The target was regulatory protein RecX from Actinomycetota, possibly a single domain of it: MLTHLKARGVEDQVANATIFRLQEAGLVNDLEFAKAWTESRHNHKKISKRVIATELRQKGVEQEQILEALETIDDGAEYQSAFSLAMKKYATMSRLESDVQIRRIQSLLQRKGFAFPVITQVIRDLGIGTEFND

The starting binder was this nanobody, numbered sequentially along its chain: EVQLVESGGGLVQPGGSLRLSCAASGRIPNSGSLGWFRQAPGKGRELVASIKLILDETYYPDSVEGRFTISRDNAKRMVYLQMNSLRAEDTAVYYCAAKTLDSGGRLVTYWGQGTQVTVSS

Structure prediction before any mutation:
């Protein structure tokens, strides 16, 4: 289709300008969609960068635009999201054994898509197992 | 590594009060817990107060609940035990303790040397 628009010099320039506008509009729409999706999923639902990336890929967004949208989330904000979720969960489990507490927090953070290094650091920062319980 | 040093023990009459202090030689991470234990002659060491720092959550066994209060001052690296309405059965050596994770993720407990509390007429 696109190559059939290049019939003559003047027609070629019109076709090229038209193709550029379509490409630019599509790229802008996909990027703006990706940024809005990323903001909604991270800020309102505390979804990790990894899960957001998977969701955007499933919606057909190009990898470069996914990466650009995810850069709107700094690493500190992602850690704080994971820590906040884990802290809230941990506070409800004061009577459980520490290995159960760890497993349930790991499961929660894994379902939210946080990477293993983030999960490991959050569990260490909570200090599960340091309780004096007898 | 953290060193803990207790002070404030002594002789007190039944119904009296004492405040024990514990100075820490280094920072205790918020991921840790602080506690006070006691040991009467011929008995095992028992927990009488603790605080899980990240949760700011305290615990007291029934034997001291309502009479003992654990607290801390992070800026001064101090841990306190306020003991009120003291009874003869509170007579013991009192130990400050901290439980943390080391750099390898292993549990470590630090103990003070203890301070004597004697409740007697």
């Amino acid at each position: 289709m696109l190559t059939h628009l290049k019939a003559r010099g003047v027609e070629d320039q019109v076709a090229n300008a038209t193709i550029f506008r379509l490409q630019e509009a599509g790229l802008v729409n996909d990027l703006e969609f990706a940024k809005a999706w990323t903001e909604s999923r991270h800020n309102h639902k505390k979804i990790s960068k990894r899960v957001i990336a998977t969701e955007l890929r499933q919606k057909g967004v190009e990898q470069e635009q996914i990466l650009e949208a995810l850069e709107t989330i700094d690493d500190g904000a992602e850690y704080q999201s994971a820590f906040s979720l884990a802290m809230k969960k941990y506070a409800t489990m004061s009577r459980l054994e520490s290995d159960v507490q760890i497993r349930r927090i790991q499961s929660l953070l894994q379902r939210k898509g946080f990477a293993f290094p983030v999960i490991t650091q959050v569990i260490r920062d909570l200090g599960i197992g340091t309780e004096f319980n007898d | 590594e953290v060193q803990l040093v207790e002070s404030g023990g002594g002789l007190v009459q039944p119904g009296g009060s004492l405040r024990l202090s514990c100075a820490a030689s280094g920072r205790i991470p918020n991921s840790g817990s602080l506690g006070w234990f006691r040991q009467a002659p011929g008995k095992g060491r028992e927990l009488v107060a603790s605080i899980k720092l990240i949760l700011d959550e305290t615990y007291y066994p029934d034997s001291v609940e309502g009479r003992f209060t654990i607290s801390r001052d992070n800026a001064k690296r101090m841990v306190y035990l306020q003991m009120n309405s003291l009874r003869a059965e509170d007579t013991a050596v009192y130990y400050c303790a901290a439980k943390t994770l080391d750099s390898g993720g292993r549990l470590v407990t630090y103990w003070g040397q203890g301070t004597q509390v004697t409740v007697s007429s």

All structures and binding effects described here were predicted by computation, and none was measured in an experiment.

The first variant carried S31Y+S33I+I54D. In the starting template, CDR1 residues Ser31 and Ser33 hydrogen-bonded to target Thr130 and lay against target Asp125 and Phe132, respectively, while Ile54 in CDR2 met target Phe83 and Met87. The predicted effect of these changes on binding was negative. The variant could not be placed reliably on the target. Losing the Ser33 hydroxyl or putting a charge beside nonpolar residues may have hurt, but the changes were not tested separately.

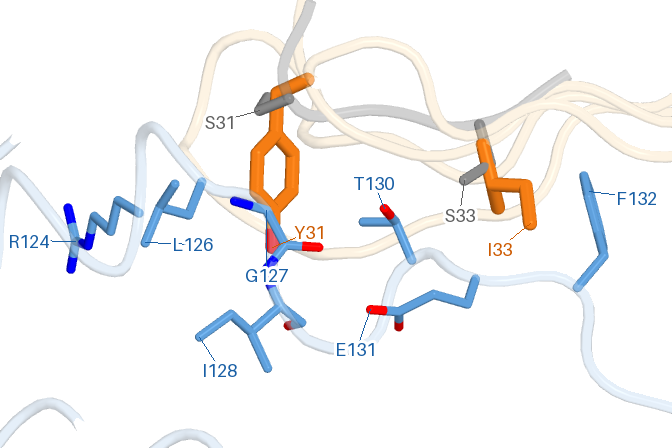
S31Y and S33I are overlaid on the template's pose, with old side chains gray, new ones orange, and target residues, including Thr130 and Phe132, blue. Throughout, dashed lines are the polar contacts of just the one model drawn; the text goes by what most predictions agree on, which may be fewer bonds.

L101S replaced a CDR3 leucine that grazed target Arg124, Gly127 and Thr130. The binder with L101S was predicted to be a weaker hit than the template. No dependable structure emerged, but a small polar serine probably covered this patch less well than leucine.

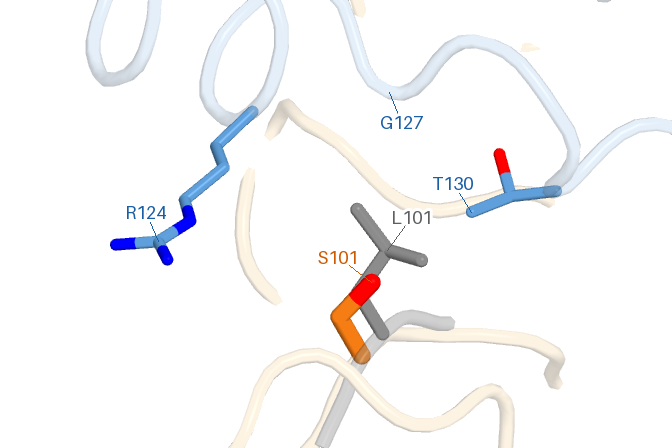
L101S is shown with target Arg124, Gly127 and Thr130.

G32A added a methyl group to a CDR1 glycine in marginal contact with target Thr130. The prediction was that, taken alone, the G32A variant might well bind more tightly than the template. Ala32 touched Thr130 just as lightly, so contacts did not explain the gain. Alanine allows fewer backbone conformations than glycine and may have steadied the loop. This variant became the template.

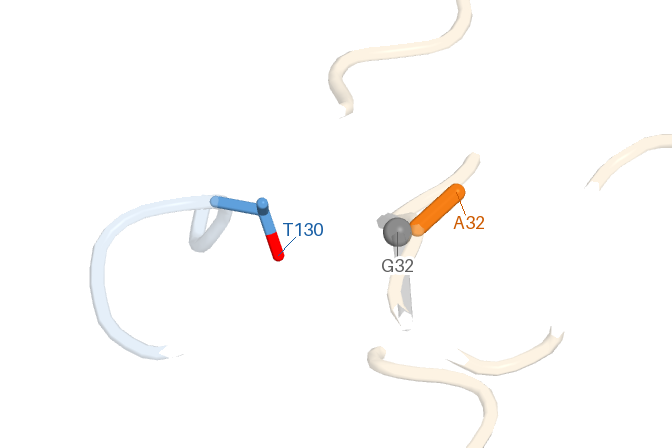
G32A is shown beside target Thr130.

A32V+S33A+S103P altered Ala32, which brushed target Thr130, and Ser33, which hydrogen-bonded to that threonine and rested on target Phe132. In CDR3, Ser103 just reached target Arg124. Predicted binding after these changes deteriorated sharply, and no trustworthy pose was found. Alanine could not have kept the serine's side-chain hydrogen bonds, although a branched valine or a rigid proline might also have distorted the loops.

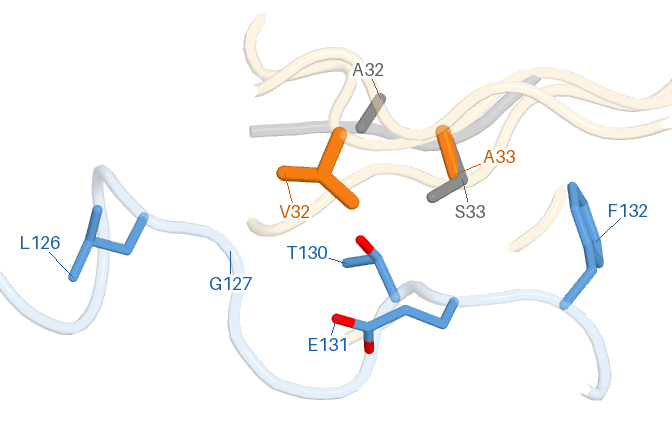
S33A and A32V are overlaid on the template's pose near target Thr130, Glu131 and Phe132.

S33N+T100L+L101F changed the hydrogen-bonding Ser33 along with two CDR3 residues: Thr100, which skimmed target Thr130, and Leu101, loosely touching target Arg124, Gly127 and Thr130. The computed effect on binding was neutral, and the template was kept. Phe101 packed against the residues that leucine had only grazed. Asn33 still bonded to the backbone of target Thr130 but lacked serine's additional bond to that residue. Binder Lys52 also lost contacts with target Leu126 and Glu131, as did binder Leu107 with target Gly129, so gains and losses may have cancelled.

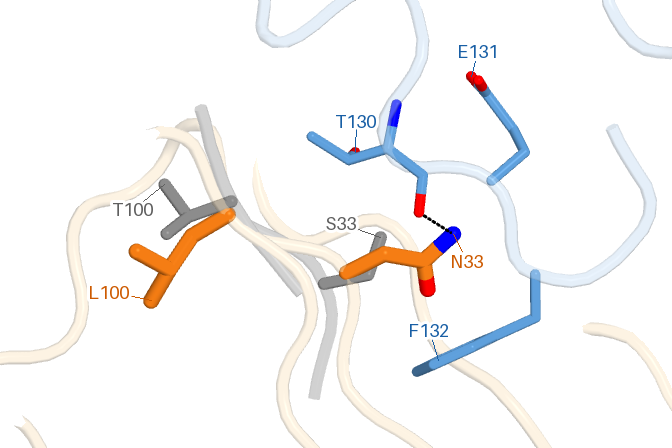
S33N and T100L are shown with target Thr130, Glu131 and Phe132.

L55E put glutamate in place of a CDR2 leucine that rested against target Tyr90 and Ala91. The binder with L55E was a far weaker predicted hit than the template. Its contacts could not be modelled with confidence, but this helical patch probably favored a hydrophobic partner, since a carboxylate is costly to shield from water without a compensating interaction.

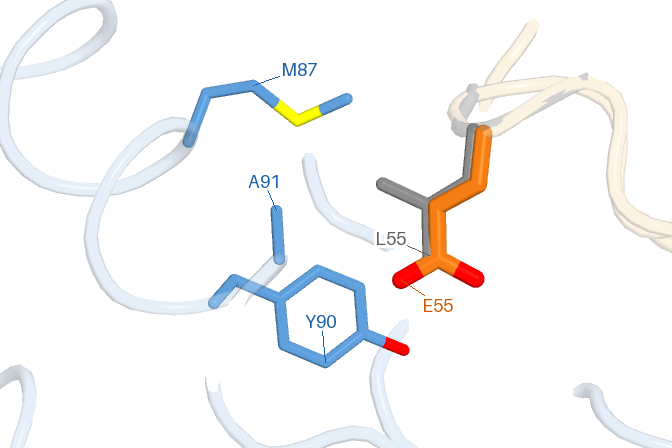
L55E is shown with target Met87, Tyr90 and Ala91.

In S31Y+G35S+D102F, the residues replaced were Ser31, which contacted target Asp125 and Thr130; Gly35, at the edge of target Phe132; and Asp102, whose backbone hydrogen-bonded to target Arg124. Taken as a whole, this variant was predicted to bind far less tightly than the template. It gave no reliable pose. The new aromatic rings in CDR1 and CDR3 may have been too bulky, or Ser35 may have crowded the target's phenylalanine, but no single change could be blamed.

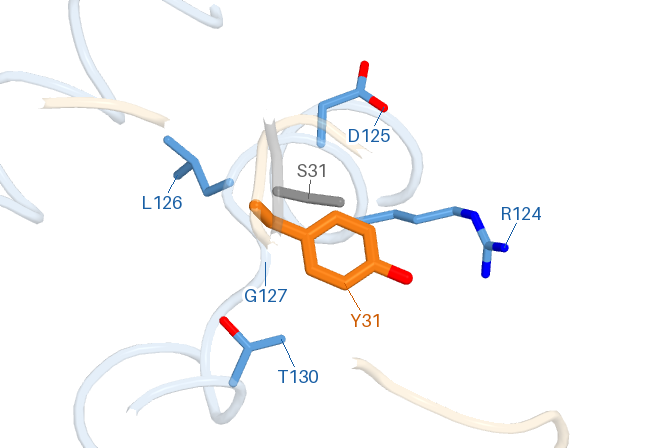
S31Y is overlaid on the template's pose near target Arg124, Asp125 and Thr130.

Y59E exchanged a CDR2 tyrosine that made only glancing contact with target Asp134. Modelled binding after Y59E remained comparable, and the change was not carried forward. Glu59 formed a salt bridge with target Arg95. Such a pair can add little when both charges are already well solvated, which may have been the case here.

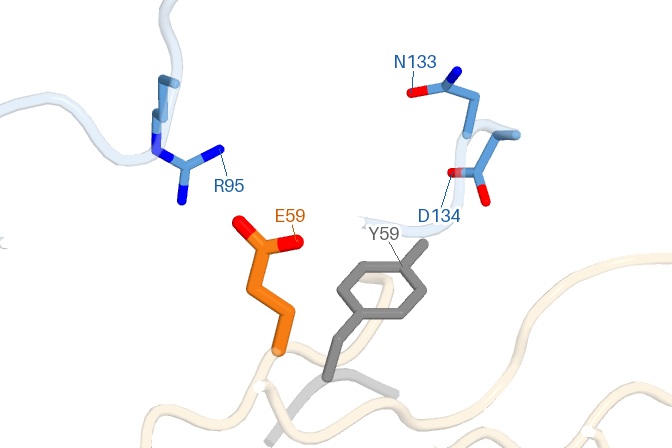
Y59E is shown with target Arg95, Asn133 and Asp134.

S31T+K52R+S103F involved all three CDRs. Lys52 in CDR2 lay against target Tyr90 and Glu131 and hydrogen-bonded to target Thr130 and the backbone of Leu126 and Gly127. Ser31 met target Asp125 and Thr130, and Ser103 grazed target Arg124. The predicted effect on binding was strongly negative, and the variant's placement was uncertain. Arginine preserves charge, but its broad, flat tip may not have fitted where lysine's compact amino group did. The other two changes could also have contributed.

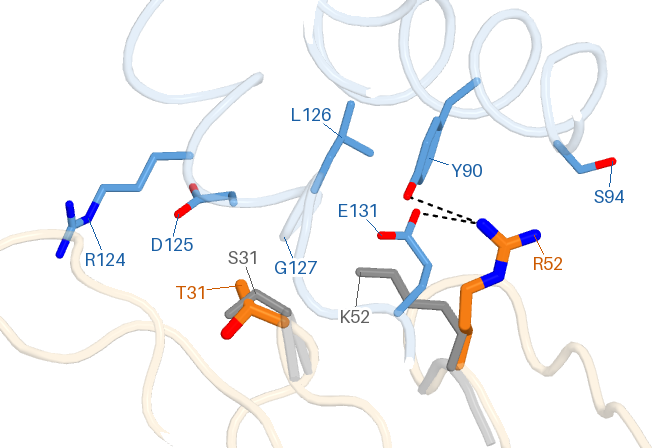
K52R and S31T are shown with target residues including Tyr90, Asp125, Leu126 and Gly127.

E57S+T100L+L101F combined the earlier CDR3 pair with a change at Glu57, a CDR2 residue without persistent target contact. Thr100 and Leu101 both brushed target Thr130, and Leu101 also reached target Arg124 and Gly127. The binder with these changes was predicted to be a stronger hit, and it became the template. Phe101 packed against target Gly127 and Thr130, whereas Leu100 remained peripheral and Ser57 made no lasting contact. Better coverage by the ring would fit the setback with L101S, though L101F was never tested alone. The contrast with S33N+T100L+L101F could have come from keeping Ser33, adding E57S, or both.

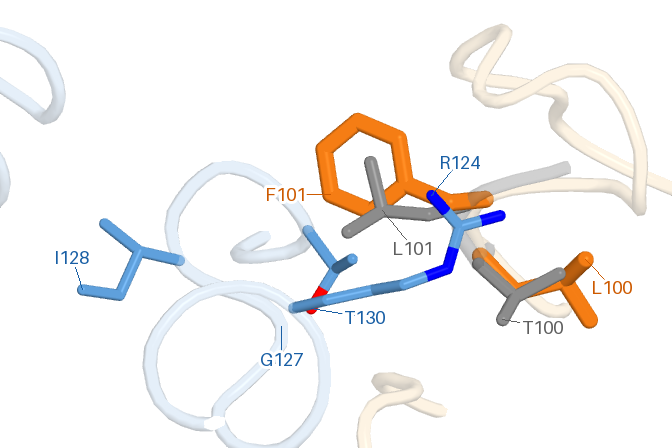
L101F and T100L are shown with target Arg124, Gly127, Ile128 and Thr130.

L34I moved the branch point of a CDR1 side chain at a position that scarcely touched target Phe132. Taken alone, the L34I variant was expected to bind about as tightly as the template, which stayed in place. Ile34 kept the same faint contact. Binder Ile54 no longer packed against target Met87, apparently at little cost.

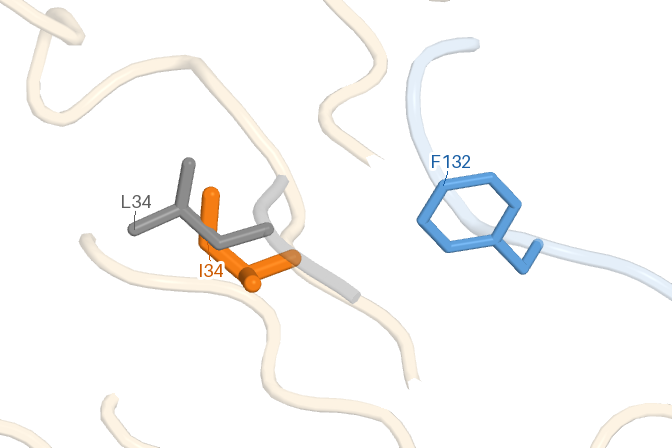
L34I is shown beside target Phe132.

T109K introduced a long, charged side chain in CDR3, where the template's Thr109 lightly touched target Phe132. Predicted binding after T109K remained comparable, and the change was left out. Lys109 found no stable partner on the target, and the contact between binder Ile54 and target Met87 again lapsed. The lysine may simply have pointed into solvent.

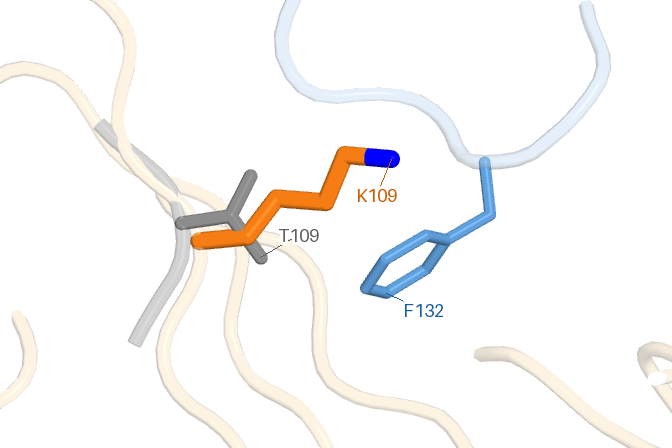
T109K is shown beside target Phe132.

L34F placed an aromatic ring at binder Leu34, on the fringe of target Phe132. The modelled effect of L34F on binding was neutral, so the template was unchanged. Phe34 made no closer contact, although binder Thr109 now settled against Phe132. Together with L34I, this suggested that position 34 tolerated different hydrophobic shapes while contributing little directly.

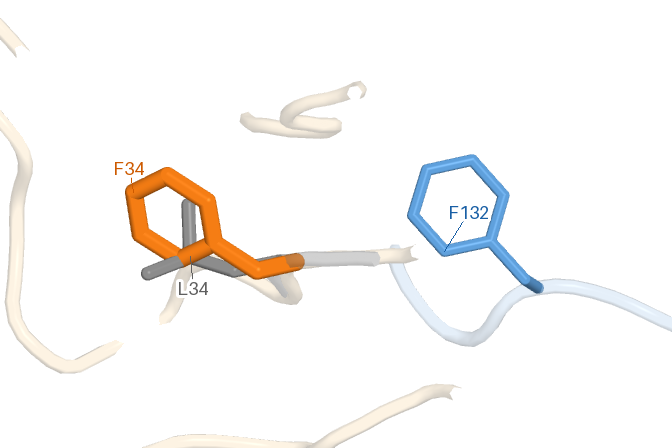
L34F is shown beside target Phe132.

S31N+L34I+G105Y changed Ser31, which in this template retained only its backbone hydrogen bond to target Thr130, together with Leu34 and the CDR3 residue Gly105, which grazed target Phe132 and Arg124, respectively. The binder with these changes was a stronger predicted hit and became the template. Asn31 kept the existing bond, hydrogen-bonded to the backbone of target Arg124 and Asp125, and lay along Asp125, Leu126 and Gly127. Tyr105 packed against target Arg124, while Ile34 stayed marginal. Elsewhere, binder Ser33 gained packing with target Thr130, and binder Ile54 lost it with target Phe83. Because L34I alone had been neutral, the gain probably came from Asn31, Tyr105 or both. An amide can satisfy free backbone carbonyls at a helix end, and an aromatic ring offers arginine a broad surface.

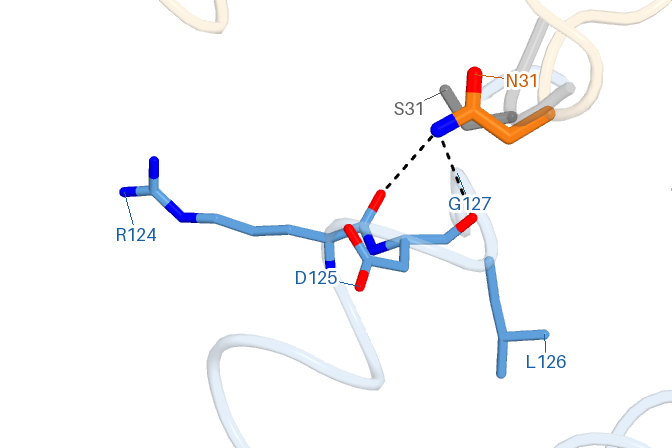
S31N is shown with target Arg124, Asp125, Leu126 and Gly127.

S103A removed the hydroxyl from a CDR3 serine that by now had no consistent target contact. Taken alone, the S103A variant was predicted to bind about as tightly as the template, and it was not adopted. Ala103 likewise made no steady contact, suggesting that the hydroxyl had been dispensable.

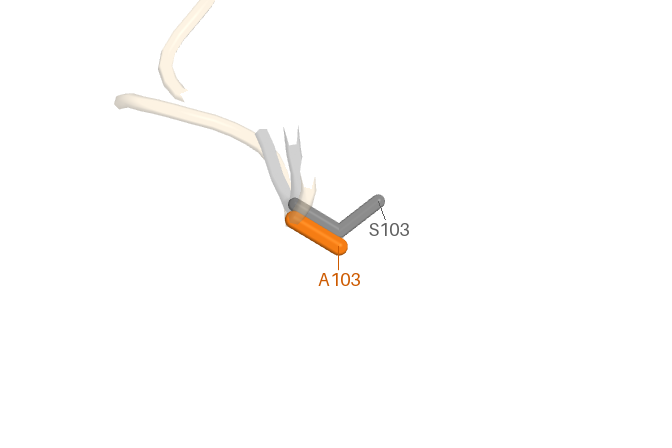
S103A is shown with no target residue close enough to be drawn.

The best design overall carried S31N+G32A+L34I+E57S+T100L+L101F+G105Y. It was predicted to bind far better than the starting nanobody, with moderate confidence in the modelled interface.

Its sequence was: EVQLVESGGGLVQPGGSLRLSCAASGRIPNNASIGWFRQAPGKGRELVASIKLILDSTYYPDSVEGRFTISRDNAKRMVYLQMNSLRAEDTAVYYCAAKLFDSGYRLVTYWGQGTQVTVSS

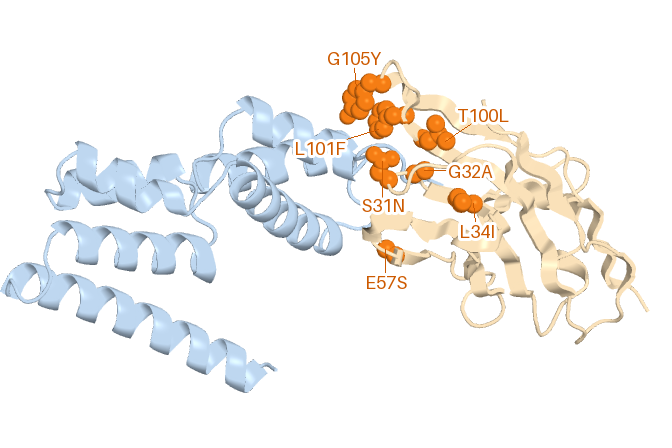
The final complex is shown with the target pale blue, the binder pale orange and the side chains that differ from the start as orange spheres.

The predictions favored a binder that hydrogen-bonded to the target's helix end and following loop, from Arg124 to Glu131. In the final model, this role fell to an amide at binder position 31, a small hydroxyl at 33 and lysines at 52 and 99. Nonpolar contacts flanked these bonds. Binder Phe37, Leu47, Ser50, Ala97 and Thr109 helped surround target Phe132, while binder Leu55 covered target Met87, Tyr90 and Ala91, and binder Ile54 met target Leu126. Alanine was preferred to glycine at binder position 32. Aromatic rings at 101, over target Gly127, Ile128 and Thr130, and at 105, against target Arg124, were favored as parts of combined changes.

The clearest things to avoid, according to the predictions, were a negative charge at binder position 55 and a small polar residue at 101. Combinations that included Tyr31 or Thr31, a nonpolar residue at 33, Arg52 or Asp54 also fared poorly, although their individual effects remained unresolved. New charges at binder positions 59 and 109 brought no predicted benefit, even when a salt bridge formed.